# Editing a minibinder against a methyltransferase

The target was methylated-DNA--[protein]-cysteine S-methyltransferase from Actinophytocola sp.

Target sequence: MKVWTFVDSPVGRLVLVGVERPGGVVVLDSVSVGGVAPGGARHEPGALREVAEELRGYFAGEVREFGVEHTERGTEFQRRVWAEVERIPYGTSVTYGQLAERVGAPRDRVRAVAAAVGANPLLVVRPCHRVLGAGGSLTGYAGGVPAKRFLLVHEGVLQAELV

Starting binder: MEEEIRRLARRMFQRLFEKERKRSPEDILTLDMMEHFIIMHLKKKFPGVSAETVRRIVREAYEEHRPEYEEIVRESERRAQ

All structures and binding effects described here were predicted by computation, not measured.

## The binder's loop and the end of helix 1

The first mutant combined E20T and E26A, and produced much weaker predicted binding than the starting design. In helix 1, E20 had formed a salt bridge with the target's R149, which the short, neutral threonine could not replace. Loop position 26 only grazed the target either way. The binder's D27 also lost its backbone hydrogen bond to R149, so a loosened hold on that arginine was the likely cause.

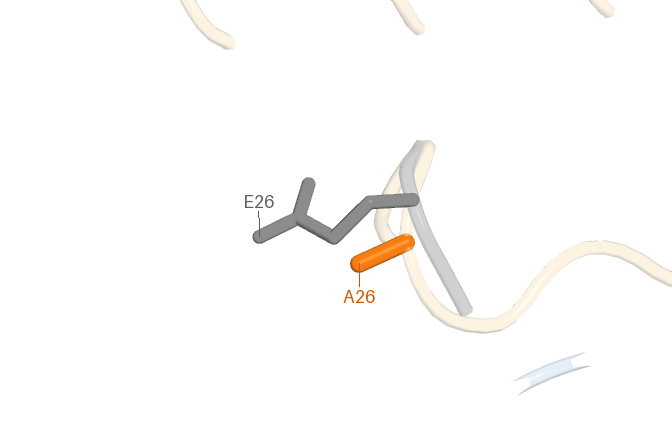
E26A, with no target residue near enough to draw; close-ups show old side chains in gray, new ones in orange and target residues in blue. Each close-up shows one of several predicted models, with close polar atoms joined by dashes; only those that persist from model to model count as bonds in the text.

M1P and R23K rendered the binder far less potent in the prediction. M1 had made no steady contact, while the loop's R23 had rested against the target's R149 despite their shared positive charge. The mutant could not be placed reliably, and the old contacts did not explain so large a loss.

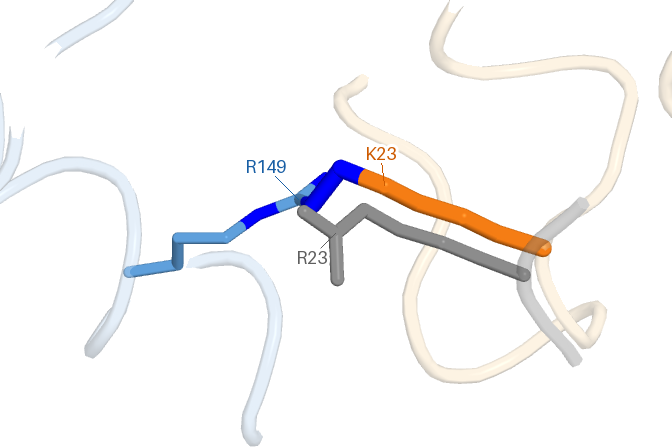
R23K beside the target's R149.

## Helix 2 and its neighbors

With I28M, L29E, M33W and F37L introduced, predicted affinity fell sharply. I28 had been peripheral, but the loop's L29 and helix 2's M33 and F37 had all pressed against the target's F150. No dependable binding position emerged. A charge at 29 or a bulky ring at 33 may have disrupted this hydrophobic cluster.

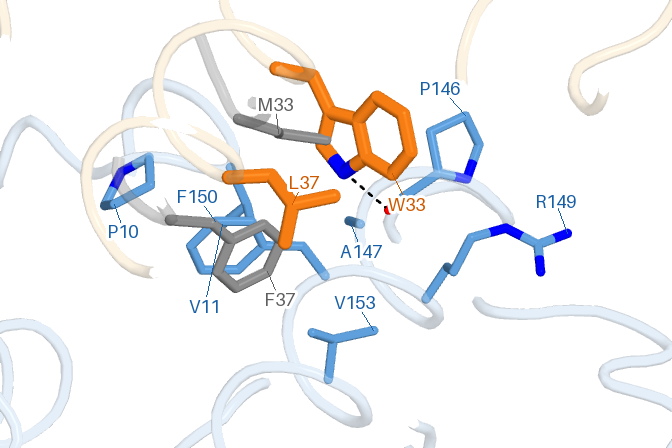
M33W and F37L with target residues including V11, F150 and V153.

M12Y, R15M, M33I and H41F produced much weaker computed binding. Helix 1's M12 and R15 and helix 2's H41 had surrounded the target's L162, while M33 had lain against the target's V11, P146, A147 and F150. The mutant's placement was uncertain. Branched isoleucine may have fitted less well than flexible methionine, but that edit was not tested alone.

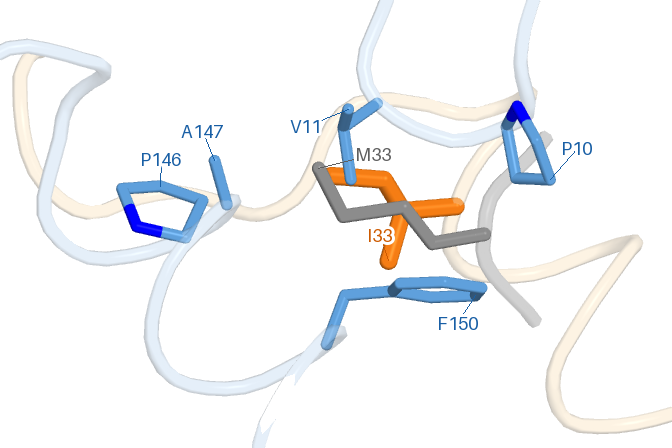
M33I among the target's P10, V11, P146, A147 and F150.

R23F and F37I made the binder far more potent in the model. In the loop, F23 kept the packing against the target's R149 without the charge repulsion, and aromatic rings generally pair well with arginine. In helix 2, I37 still touched the target's F150, V153 and L162 but no longer H154. The binder's K19 now sat near R149, another like-charge pairing. Relief at position 23 was a plausible explanation, though either edit could have contributed. Both were carried forward as this mutant became the current lead.

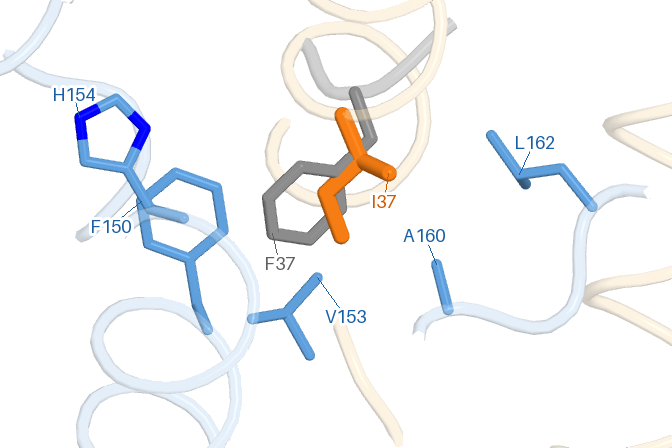
F37I with the target's F150, V153, H154, A160 and L162.

## Around the target's V145 and R149

With M12F, F23E, D27Y and I28Y in place, modelled affinity dropped far below that of the current lead. F12 still met the target's L162, E23 lay against the target's R149, and Y28 stayed peripheral. Y27 kept its backbone hydrogen bond and even reached the target's L138. Losing the ring at 23, or the contact between binder L29 and target P146, may have mattered, but the contacts gave no clear answer.

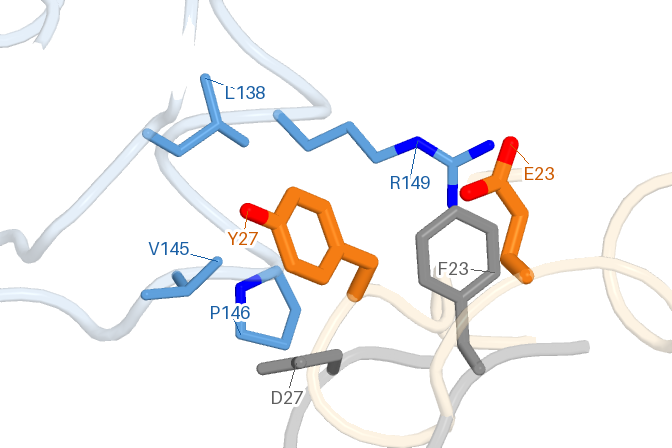
D27Y and F23E with the target's L138, V145, P146 and R149.

D27N, L29Q, M40I and K43E gave much weaker predicted binding. In the loop, D27 had touched the target's V145, and L29 had covered its P146, R149 and F150. In helix 2, M40 had rested on the target's A60, which K43 only brushed. The mutant had no trustworthy placement, perhaps because polar glutamine was a poor substitute for leucine on that surface.

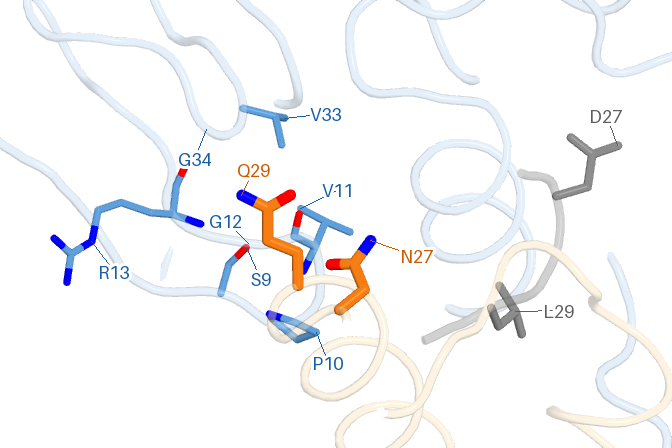
L29Q and D27N, with the mutant overlaid on the earlier design's pose and target residues including P10, V11 and R13.

## Helix 1, the loop and the target's tail

M12G and E18A left the binder about as potent as the current lead in the prediction. Both sat in helix 1, where position 18 made no lasting contact before or after. Glycine gave up most of the contact between position 12 and the target's L162. The binder's I37 also left that leucine while I38 moved onto it, possibly compensating. The current lead stayed unchanged.

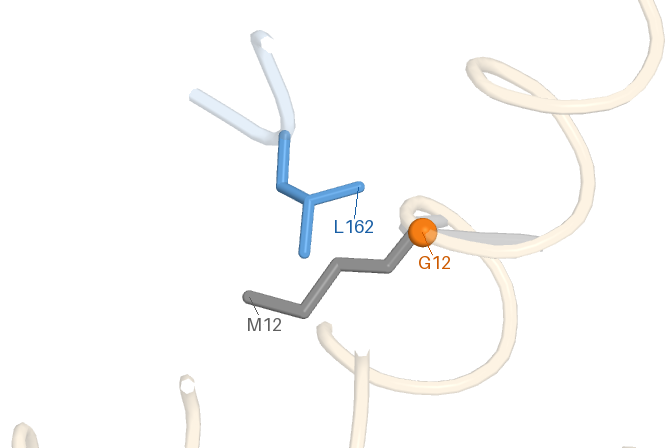
M12G beside the target's L162.

With E20Q and L29F introduced, computed affinity fell. F29 touched the same target residues as leucine had, but neutral Q20 lost the salt bridge to the target's R149. The binder's K19 moved away from R149 to pair with the target's E161, which apparently did not make up for the lost bridge or the bulkier loop residue.

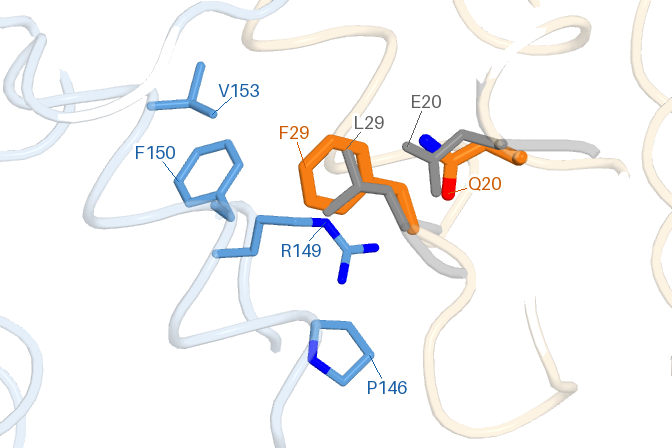
L29F and E20Q with the target's P146, R149, F150 and V153.

L16W, K19N, D27A and L29F produced far weaker modelled binding. Along the target's tail, W16 reached A160 as well as L162, and N19 hydrogen-bonded to the backbone of E161 instead of Q159. A27 kept its backbone bond but lost the target's V145, while F29 exchanged the target's P146 for V153. The binder's M33 also lost the target's A147, suggesting that the loop and helix 2 were less well seated.

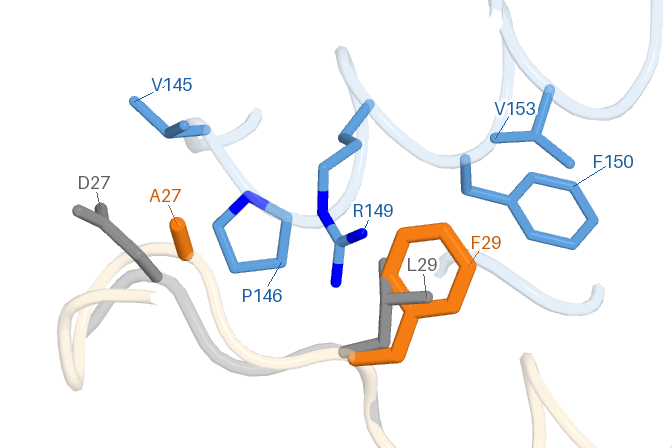
L29F and D27A with the target's V145, P146, R149, F150 and V153.

## Along the face of helix 2

R15I and H36V rendered the binder much less potent in the calculation. Helix 1's R15 had hydrogen-bonded to the target's backbone at V163, and helix 2's H36 had done so at F59. The nonpolar replacements kept some packing but could form neither bond. Those losses probably outweighed the new polar contacts between the binder's K19 and the target's A160 and E161.

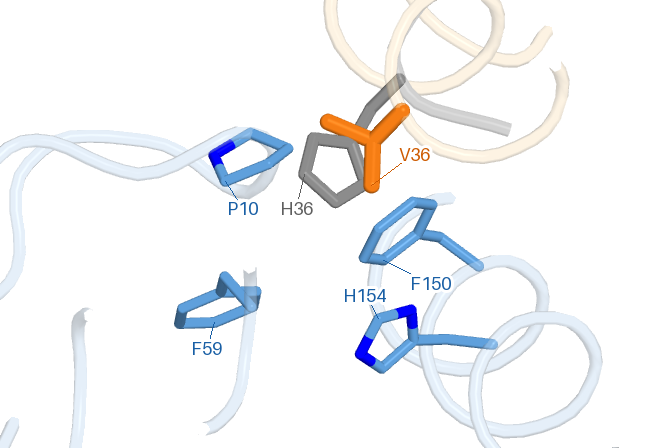
H36V with the target's P10, F59, F150 and H154.

With D27V, L29F, M33E and M40A, expected affinity fell steeply. All the original residues had packed against the target, and the mutant found no convincing way to dock. M33E was a natural suspect, since it put a charge where methionine had met the target's nonpolar V11, P146, A147 and F150. Alanine at 40 may also have been too short to reach the target's A60.

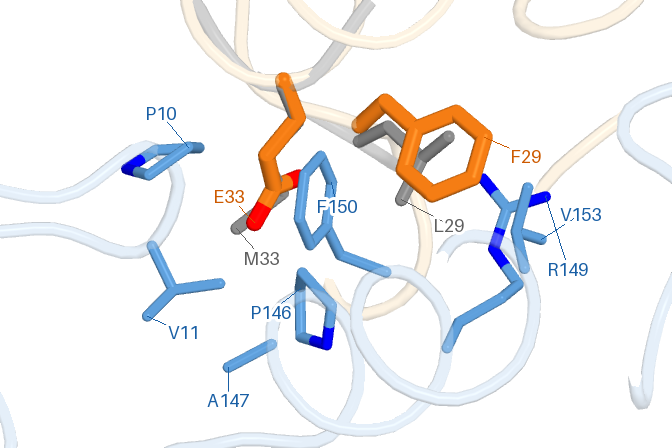
M33E and L29F with target residues including V11, P146, A147 and F150.

## Across the helices and loop

M12G, D27E, M34L and E52A produced tighter predicted binding. G12 again only skimmed the target's L162, which the binder's I37 again left. In the loop, E27 kept the backbone hydrogen bond to the target's R149 but stopped packing against V145. Positions 34 in helix 2 and 52 in helix 3 had no steady target contact before or after. The contacts did not explain the gain, and no single edit could be credited. This mutant became the current lead, with all four edits carried forward.

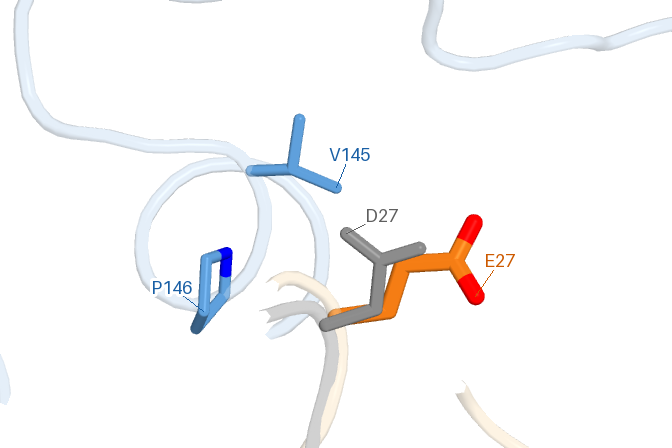
D27E near the target's V145 and P146.

G12L, K19R, E20D and E26Q made the binder far less potent than the new lead in the model. L12 restored packing against the target's L162, D20 kept the salt bridge to the target's R149, and Q26 remained peripheral. R19 lay against the target's E161 but lost lysine's hydrogen bond to the Q159 backbone. That loss or the shorter acid at 20 might have been responsible, though the contact changes looked modest.

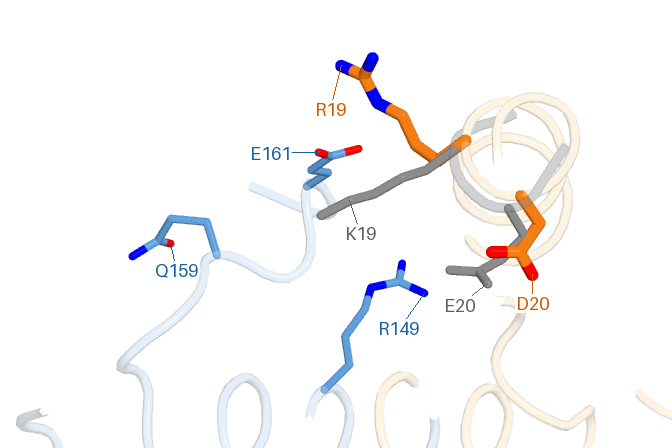
K19R and E20D with the target's R149, Q159 and E161.

With L16Q, K19R, E20D and I28V introduced, predicted affinity dropped heavily. Polar Q16 lost leucine's contact with the target's L162, and this time D20 lost the bridge to the target's R149. R19 gained a salt bridge to the target's E161, while V28 stayed marginal. Helix 1 seemed to have given up more valuable contacts than it gained.

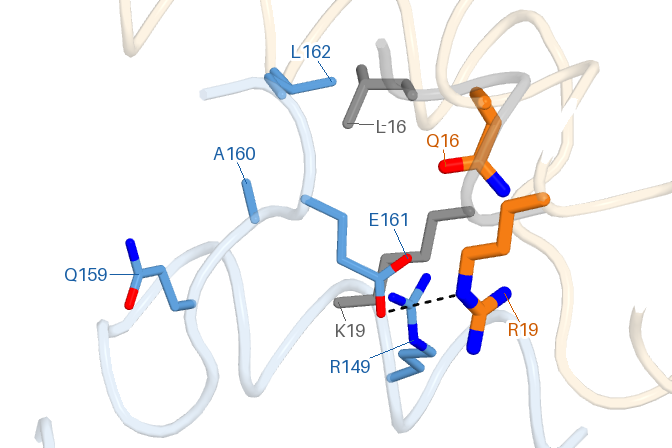
K19R and L16Q with the target's R149, Q159, A160, E161 and L162.

R15W and H36S gave weaker computed binding. W15 lay on the target's L162 instead of bonding to the V163 backbone. S36 still touched the target's P10 and F150 but lost the bond to F59, probably because serine was too short. The binder's K43 gained a hydrogen bond to the target's A60 backbone, apparently too little to compensate.

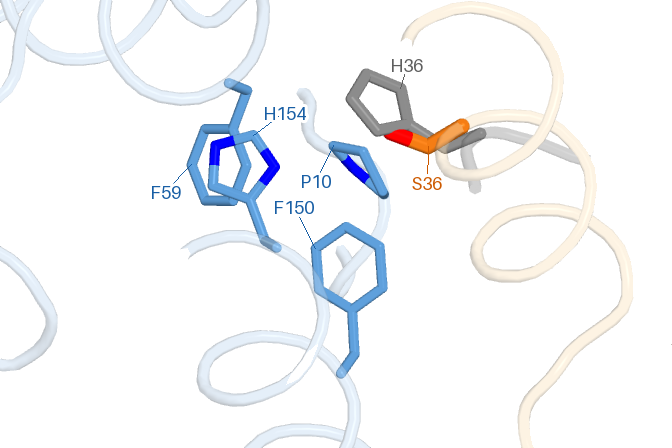
H36S with the target's P10, F59, F150 and H154.

## The whole interface

The best design carried M12G, R23F, D27E, M34L, F37I and E52A. It was predicted to bind far better than the starting binder, with a confidently modelled interface.

Final binder: MEEEIRRLARRGFQRLFEKERKFSPEEILTLDMLEHIIIMHLKKKFPGVSAATVRRIVREAYEEHRPEYEEIVRESERRAQ

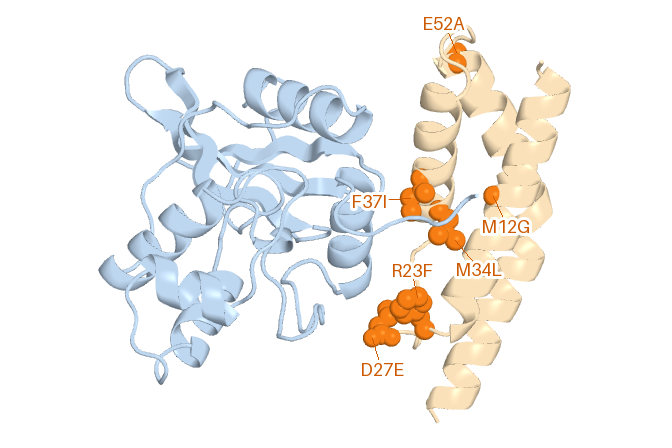
The final complex, with the target in pale blue, the binder in pale orange and side chains that differ from the start as orange spheres.

The predictions favored hydrophobic side chains around the target's F150: leucine at binder position 29, methionine at 33 and isoleucine at 37. The binder's M40 covered the target's A60, while its L16, I38 and H41 met the target's L162. Position 12 did not need a side chain.

Around the target's R149, they favored glutamate at binder position 20, an aromatic ring at 23 and a backbone hydrogen bond from 27. They also favored keeping the binder's R15, K19 and H36, whose side chains could donate hydrogen bonds to the target's backbone.

Because edits always came in groups, the warnings are inferences. The predictions argued against polar residues at 16 or 29, phenylalanine at 29, replacing M33, shortening or neutralizing E20, and trading the hydrogen bonds at 15 and 36 for packing alone.